Side-chain edits in a minibinder for a Nocardia DNA ligase

The target is an ATP-dependent DNA ligase from Nocardia, or possibly one domain of it. Its binding site runs from a hydrophobic patch to a set of loops rich in charged residues. Every structure and binding outcome described here comes from computation, not measurement.

Target sequence: MLAKAGRPPQPPGGWCAEMKWDGVRAIAHCTPTGISLWSRNLREITGSYPEIVTALTEITDRRTMLLDGELVAPDDHGAPSFSRLQRRMHVRRPSALLIDQVRVDYIVFDLLGVDDQSLLDDPYRTRRAELADLTLDDGEHVRVPPMWSLAETDAEELLRIAADSGLEGIVCKHGDSIYEPGRRSSAWTKVVLRLTTEAVIVGAVPGNGANATTFGGLVLAGHTPDGRLRCIGGVGTGFTAASRRSIRTALDKVRRETSPLDNPPPPPIAHAAWWVEPVFVADIEYREISGDGLLRHPSFRGIRTDKTPQEITLPNTDG

Starting binder sequence: SRKVLKAQVSFQLMVNRHGRLYEKIKKSGKKIKEKYFKKFFKEFKKNFGVTEKEFREIFNKYV

Here is the predicted structure of the unmutated complex.
């Protein structure tokens, strides 16, 4: 089930809210014979998170369960860090050192089945009550997060707390809603403090000062519905010195003389940019999209390796 | 109240940060749990102004 972007529901009665945890969506299929983890696109990711498999094996105690949740890598403040999670996402057999360096938690926010019973047709508040009764919080890796009734708790207050805590926002869920696998539903409304999009890296612009040896910013693009590659602006923030060097090294291997864009970029980019083969996908935060289709106030979140450049489309305001 | 909501979210982030400690506390006896409750309550009362009853509810969710 996929959330729609929106505002807190009015009237708030009958609605609940949860914090929106920033990571990778994961379905856990727990059986007496083993645990498997599945991505949003139904790819098996079990091998990348052996500590989560171990934790789930212990707490489910050979019962059959189908769990929905978010894999997160907490930073030094306990808030989710997508850039830390990326160090784990595509490592199929992580070392004990990597697991210790990049701790991953599984935030379980829904129960889709237990034993021989499907919960898909049960109301959200019933699914959460049964999830709570399972007592899946193990203290180390698995968490069942709080939920709040919006009849009793102000959604704008929750959003303010999310902002102060470095969280992405909230998800409002109708208490009577059923679970609709693979469907986008307004019964789950995400209220995000910042928008996100994937974008293809097509070039870079020169940097100044400390950034002169790497880049000032990356040139970003997405595909139109007819498959044309269009510039959506540049991103100059959200990097560490180490990530700038790592990205620059990768870009230098795939440089090209001509723009891969099917339309002219804005003049400042056209004058300064050097170009690369469109083979890297970036995850980007932004505030809004301008009238001319450019990202406003973009920040780099990390490289995406779970998506191909060909599947990357232009951002939209619906998320 | 706003104070309780802030404390709930802050405790969740602290549990995320220190998962191994909270696993050990959760598996411990009542005396050890009460020692950690008093330690954390002192800090949460100072930082958020929560009452002992309010913090007991937050603590018992994870411990």
């Amino acid at each position: 089930m996929l959330a729609k972007a929106g505002r807190p529901p009015q009237p708030p009665g009958g609605w609940c809210a949860e914090m929106k945890w920033d990571g990778v969506r994961a379905i856990a299929h727990c059986t007496p014979t083993g645990i498997s983890l599945w991505s949003r696109n139904l790819r098996e990711i079990t091998g990348s998170y052996p500590e989560i498999v171990t934790a789930l094996t212990e707490i489910t105690d050979r019962r059959t369960m189908l769990l929905d949740g978010e894999l997160v890598a907490p930073d030094d403040h306990g808030a989710p860090s997508f850039s830390r999670l990326q160090r784990r996402m595509h490592v199929r057999r992580p070392s004990a050192l990597l697991i210790d360096q990049v701790r991953v938690d599984y935030i379980v926010f829904d129960l889709l089945g237990v034993d021989d019973q499907s919960l898909l047709d049960d109301p959200y508040r019933t699914r959460r009550a049964e999830l709570a009764d399972l007592t899946l919080d193990d203290g180390e890796h698995v968490r069942v997060p709080p939920m709040w009734s919006l009849a009793e708790t102000d959604a704008e207050e929750l959003l303010r707390i999310a902002a102060d805590s470095g969280l992405e926002g909230i998800v409002c869920k109708h208490g009577d809603s059923i679970y609709e696998p693979g469907r986008r539903s307004s019964a789950w409304t995400k209220v995000v403090l910042r928008l996100t999009t994937e974008a293809v890296i097509v070039g870079a612009v020169p940097g100044n000062g400390a950034n002169a040896t790497t880049f000032g910013g990356l040139v970003l693009a997405g595909h139109t519905p007819d498959g044309r590659l269009r510039c959506i602006g540049g991103v100059g923030t959200g990097f560490t010195a180490a990530s700038r060097r790592s990205i620059r090294t990768a870009l230098d291997k795939v440089r090209r003389e001509t723009s891969p864009l099917d339309n002219p970029p804005p003049p400042p980019i056209a004058h300064a940019a050097w170009w690369v083969e469109p083979v890297f996908v970036a995850d980007i935060e932004y505030r809004e999209i301008s009238g001319d289709g450019l990202l406003r106030h973009p920040s780099f979140r990390g490289i995406r390796t779970d998506k191909t450049p060909q599947e990357i489309t232009l951002p939209n305001t619906d998320g | 109240s706003r104070k309780v909501l802030k404390a709930q979210v802050s405790f969740q982030l602290m549990v995320n940060r220190h998962g191994r400690l909270y696993e050990k506390i959760k598996k411990s006896g009542k005396k050890i749990k009460e020692k950690y409750f008093k330690k954390f309550f002192k800090e949460f009362k100072k930082n958020f102004g929560v009452t002992e009853k309010e913090f007991r509810e937050i603590f018992n969710k994870y411990v």

The 63-residue binder lays its first helix across target W21, W148 and I161, while its second meets the loop from D137 to E140. Each mutant is built on the running best, initially the starting binder, and compared with it.

Does K6->V + Q12->D leave binding unchanged? Prediction: no, binding falls sharply. In the first helix, binder K6 rests against target I161 and Q12 against target W21, but the mutant cannot be placed reliably. A negative charge beside tryptophan may be costly, though the two edits cannot be separated.

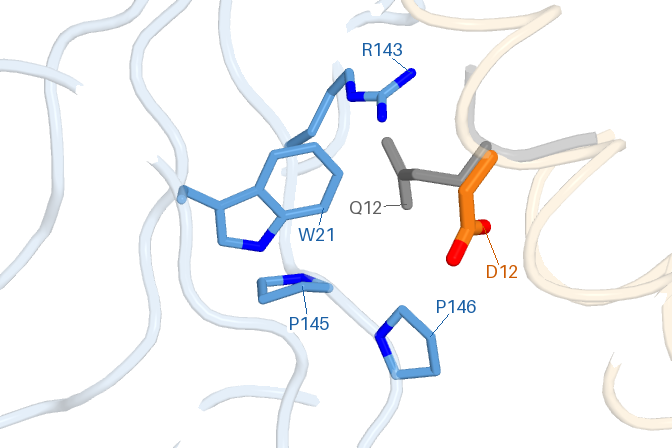
Q12->D near target W21, R143, P145 and P146, with the old side chain gray, the new one orange and target residues blue. Here and below, any dashes link polar atoms that lie close in one sampled model; the text goes by what most predictions agree on, which may be fewer bonds.

What happens when the binder carries V15->S? Prediction: binding probably deteriorates badly. V15, in the first helix, leans on target R143 and hydrogen bonds to it through the backbone. With serine, no dependable binding arrangement emerges, suggesting that valine's nonpolar bulk matters.

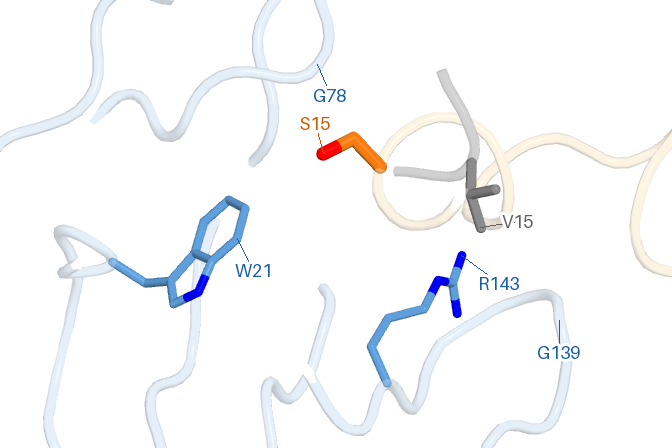
V15->S overlaid on the earlier pose, near target W21, G78, G139 and R143.

How does V15->S + Y62->E affect affinity? Prediction: affinity decreases. The same serine comes with an edit in the fourth helix, where Y62 only grazes target P146. The binder's placement is again uncertain, so contacts cannot explain the milder drop.

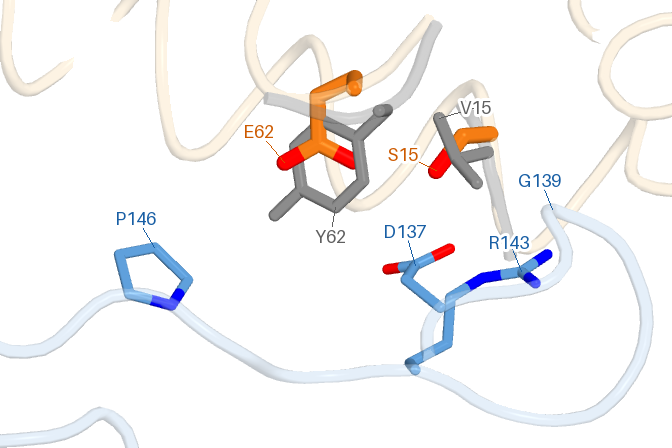
V15->S + Y62->E with target D137, G139, R143 and P146.

Is Y22->F expected to strengthen or weaken binding? Prediction: it strengthens binding, and the edit is carried forward. In the second helix, tyrosine hardly reaches target G139, whereas phenylalanine sits against it. Binder K26 gains contact with target D138 and K61 a salt bridge to target D137, although G19 loses its backbone hydrogen bond to target E140. Shedding the hydroxyl may let the ring settle against this loop.

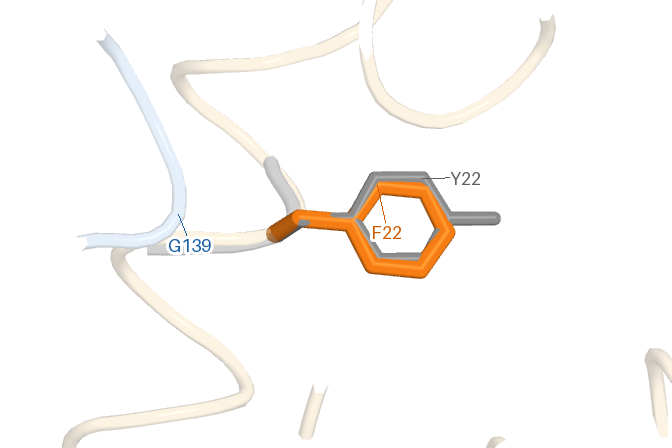
Y22->F beside target G139.

Would you expect N16->Y to destabilise the complex? Prediction: yes, severely. Late in the first helix, N16 nestles against target P74 and G78, hydrogen bonding to the G78 backbone and to R143. The mutant has no convincing docked position, perhaps because a large ring cannot fit where the small amide does.

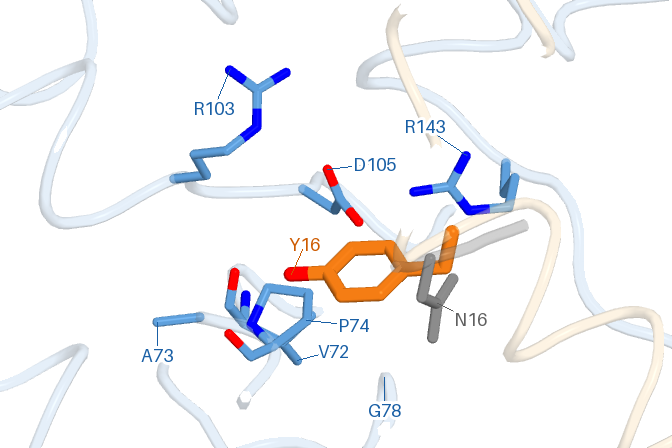
N16->Y overlaid on the earlier pose, near target P74, G78, R103, D105 and R143.

Does L5->Y + R20->E leave binding unchanged? Prediction: no, binding drops steeply. Binder L5 sits among target W148, T153, L158 and I161, while R20, in the second helix, forms salt bridges with target D100 and E140. Tyrosine could crowd the patch and glutamate could repel the acids, but the mutant's position is unresolved and either edit could be responsible.

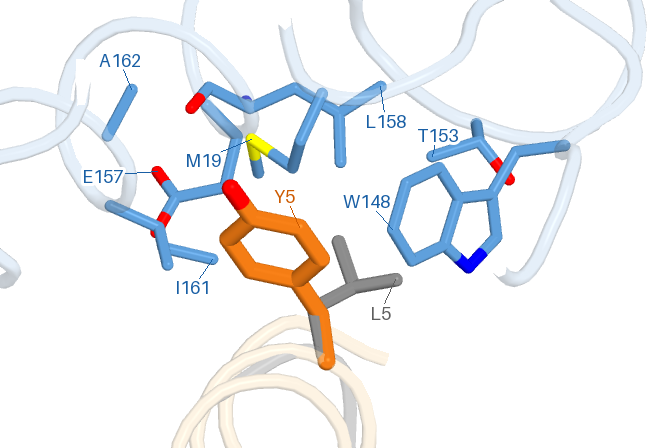
L5->Y overlaid on the earlier pose, among target W148, T153, L158 and I161.

What happens to binding with R2->K? Prediction: it probably stays level, and the running best stands. At the start of the first helix, lysine still touches target E157 but loses arginine's salt bridge and lies near the positive target R160. That bridge appears dispensable.

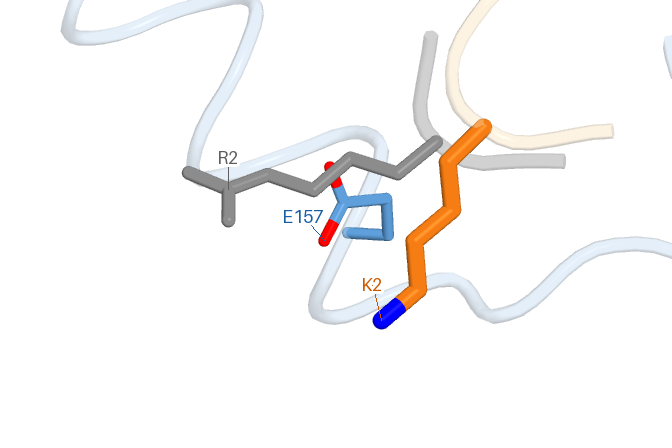
R2->K beside target E157.

What does R2->T + L5->I do to affinity? Prediction: affinity increases greatly, and both edits join F22 in the running best. T2 touches target E157 without a salt bridge, and I5 meets target W148, T153, L158 and I161, just as leucine does. Isoleucine's branching may suit this patch better, but the contacts do not explain the gain, and neither edit is tested alone.

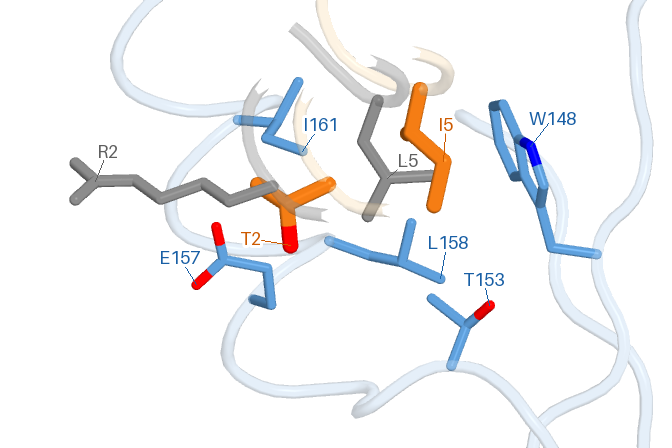
R2->T + L5->I with target W148, T153, E157, L158 and I161.

Should V9->H strengthen or weaken binding? Prediction: it weakens binding considerably. Midway along the first helix, V9 touches target M19, W148 and I161. Histidine trades W148 for target W21 and L167 and hydrogen bonds to target S165, which loses contact with binder L13. The new bond probably cannot pay for putting a larger, polar ring in hydrophobic surroundings.

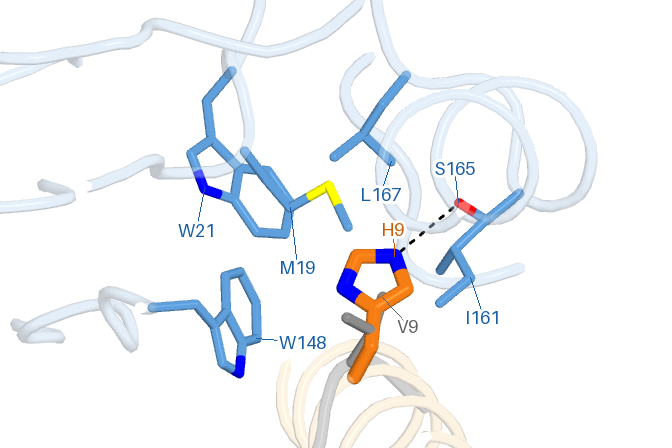
V9->H among target M19, W21, W148, I161, S165 and L167.

Is G19->K likely to destabilise the complex? Prediction: yes, strongly. G19, early in the second helix, only brushes the target. Lysine reaches target R103, forms a salt bridge with D105 and hydrogen bonds to the E140 backbone, but approaches the positive R143. Binder Q8 loses its hydrogen bond to target W148, and V9 its contact there, suggesting that the added bulk shifts the binder.

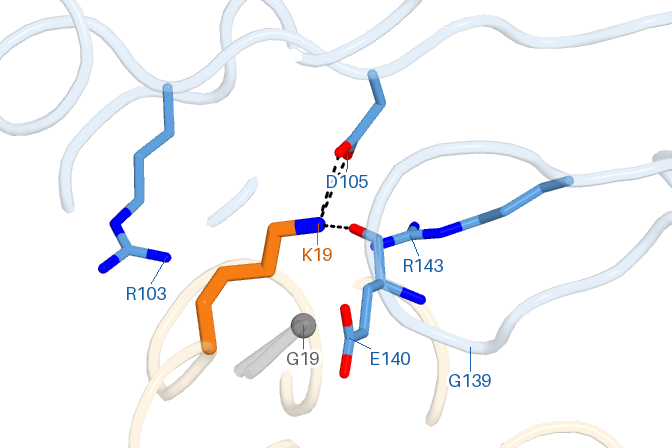
G19->K with target R103, D105, G139, E140 and R143.

Is binding unchanged by K6->F + R20->A? Prediction: no, it falls a long way. Phenylalanine replaces the lysine lying on target I161, and alanine cannot form R20's salt bridges to target D100 and E140. No trustworthy complex emerges. Both mutants lacking R20 fare poorly, which hints at its value, though each carries another edit.

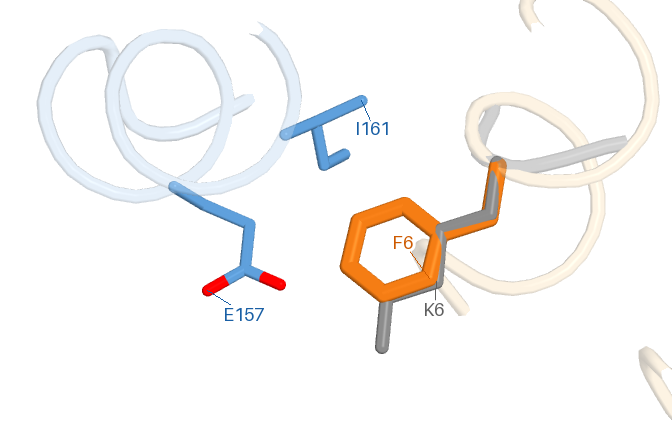
K6->F overlaid on the earlier pose, beside target E157 and I161.

What happens when the binder carries Q8->V + R17->N? Prediction: binding probably deteriorates markedly. In the first helix, Q8 lies against target W148 and hydrogen bonds to it, whereas valine touches target P146 instead. R17 rests on target D76 and H77; asparagine keeps H77 and bonds to the D76 backbone. Losing the W148 interaction is a plausible cause, but it is not isolated.

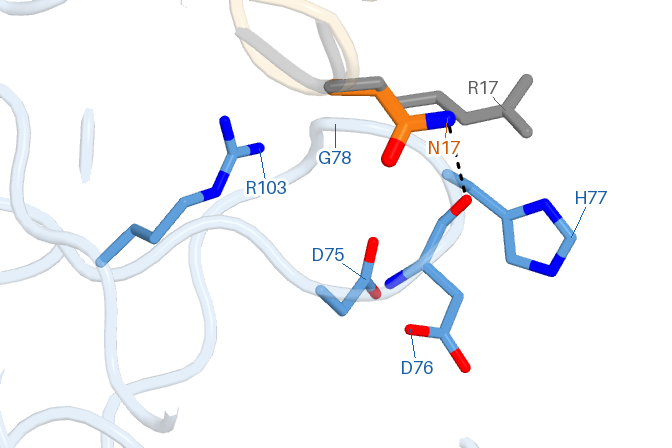
R17->N near target D75, D76, H77, G78 and R103.

How does G19->A affect affinity? Prediction: affinity decreases sharply. Alanine makes only glancing contact with target R103, E140 and R143, yet neighbouring binder R20 loses its hold on E140, salt bridge included. Together with the lysine result, this suggests that position 19 needs glycine's small size or backbone freedom.

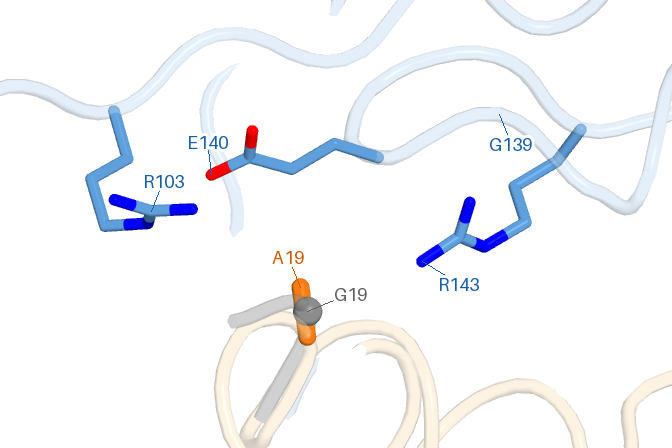
G19->A with target R103, G139, E140 and R143.

Is Q12->F expected to strengthen or weaken binding? Prediction: it strengthens binding, and F12 enters the running best. Glutamine lies against target W21, and phenylalanine keeps that contact while reaching I107, R143, P145 and P146. The ring seems to fill a largely nonpolar hollow. Binder Y62 also gains contact with target D137 and a hydrogen bond to the V144 backbone, while L13 parts from target S165.

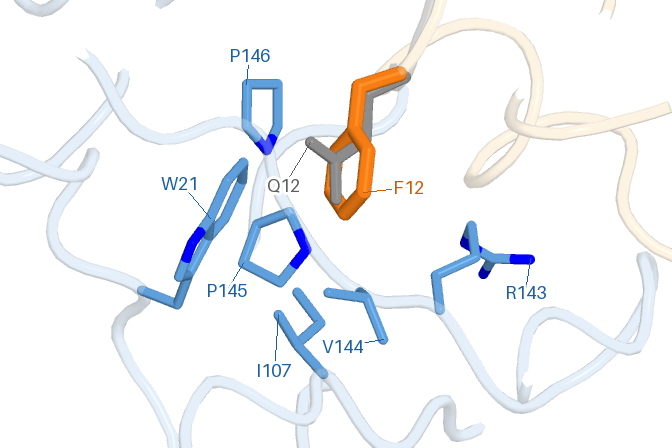
Q12->F among target W21, I107, R143, V144, P145 and P146.

Would you expect E23->Y to destabilise the complex? Prediction: no, stability stays about the same, and the edit is not kept. In the second helix, E23 sits near the like charges of target E58 and E140. Tyrosine hydrogen bonds to E58, its backbone bonds to target G139, and binder K27 gains a salt bridge to E58. These favorable-looking contacts bring no clear benefit, possibly because water competes for them.

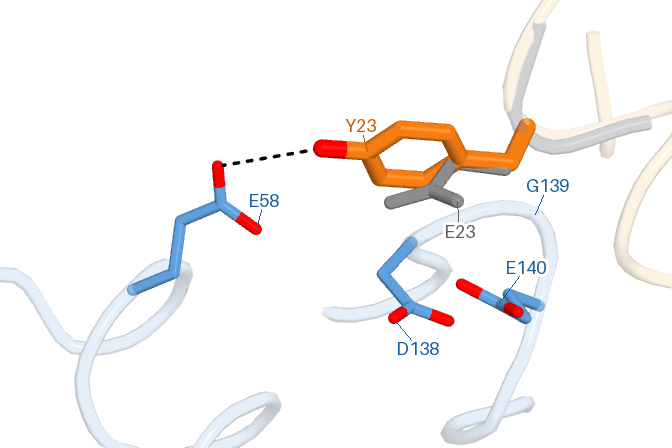
E23->Y with target E58, D138, G139 and E140.

Does I5->V leave binding unchanged? Prediction: yes, roughly, so I5 stays. The shorter valine keeps target W148 and I161 but no longer reaches T153 or L158. Both side chains branch at the beta carbon, and that shape may matter more than reach.

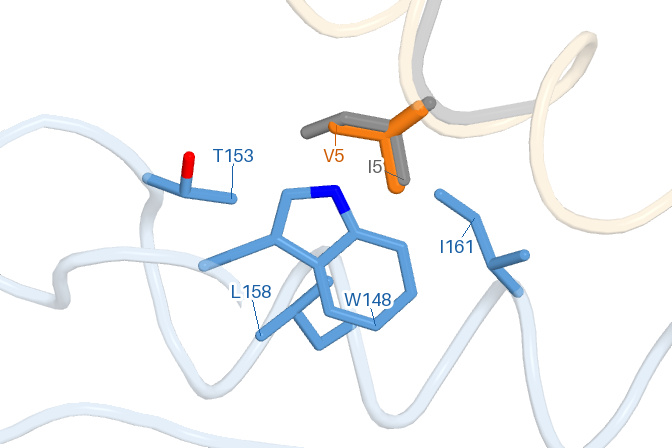
I5->V among target W148, T153, L158 and I161.

What happens to binding with L13->T? Prediction: it probably deteriorates severely. Either side chain touches target W21 and G78 from the first helix. With threonine, however, binder N16 loses its contacts with target P74 and G78, including the hydrogen bond, although R17 gains a bond to the target D76 backbone. Leucine may help keep N16 seated on this loop.

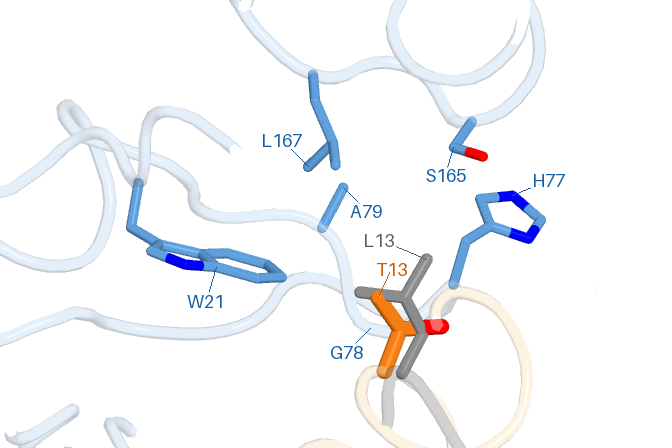
L13->T near target W21, H77, G78, A79, S165 and L167.

The best design overall carries R2->T + L5->I + Q12->F + Y22->F and is predicted to bind far better than the starting binder.

Final binder sequence: STKVIKAQVSFFLMVNRHGRLFEKIKKSGKKIKEKYFKKFFKEFKKNFGVTEKEFREIFNKYV

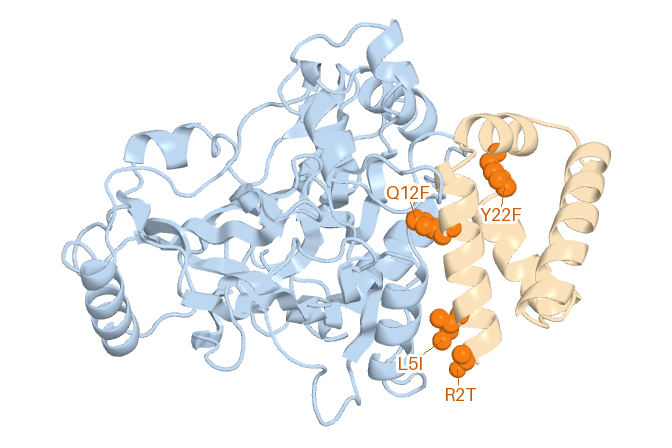
The final complex, with the target pale blue, the binder pale orange and side chains that differ from the start as orange spheres.

For this target, the predictions favor a hydrophobic face on the binder's first helix: isoleucine or valine at 5 and valine at 9 against target W148 and I161, phenylalanine at 12 and leucine at 13 against target W21, and valine at 15 against target R143. They also favor a small amide at 16 to bond with the target G78 backbone, glycine at 19, and phenylalanine at 22 beside target G139. Binder Q8 and R20 look worth keeping for their polar contacts, though that evidence comes from paired edits. Positions 2 and 23 appear more forgiving.

The predictions argue against polar replacements at 9, 13 and 15, a bulky ring at 16, and even a small side chain at 19. An extra hydrogen bond or salt bridge is not enough to improve predicted binding, especially when it comes at the expense of existing contacts.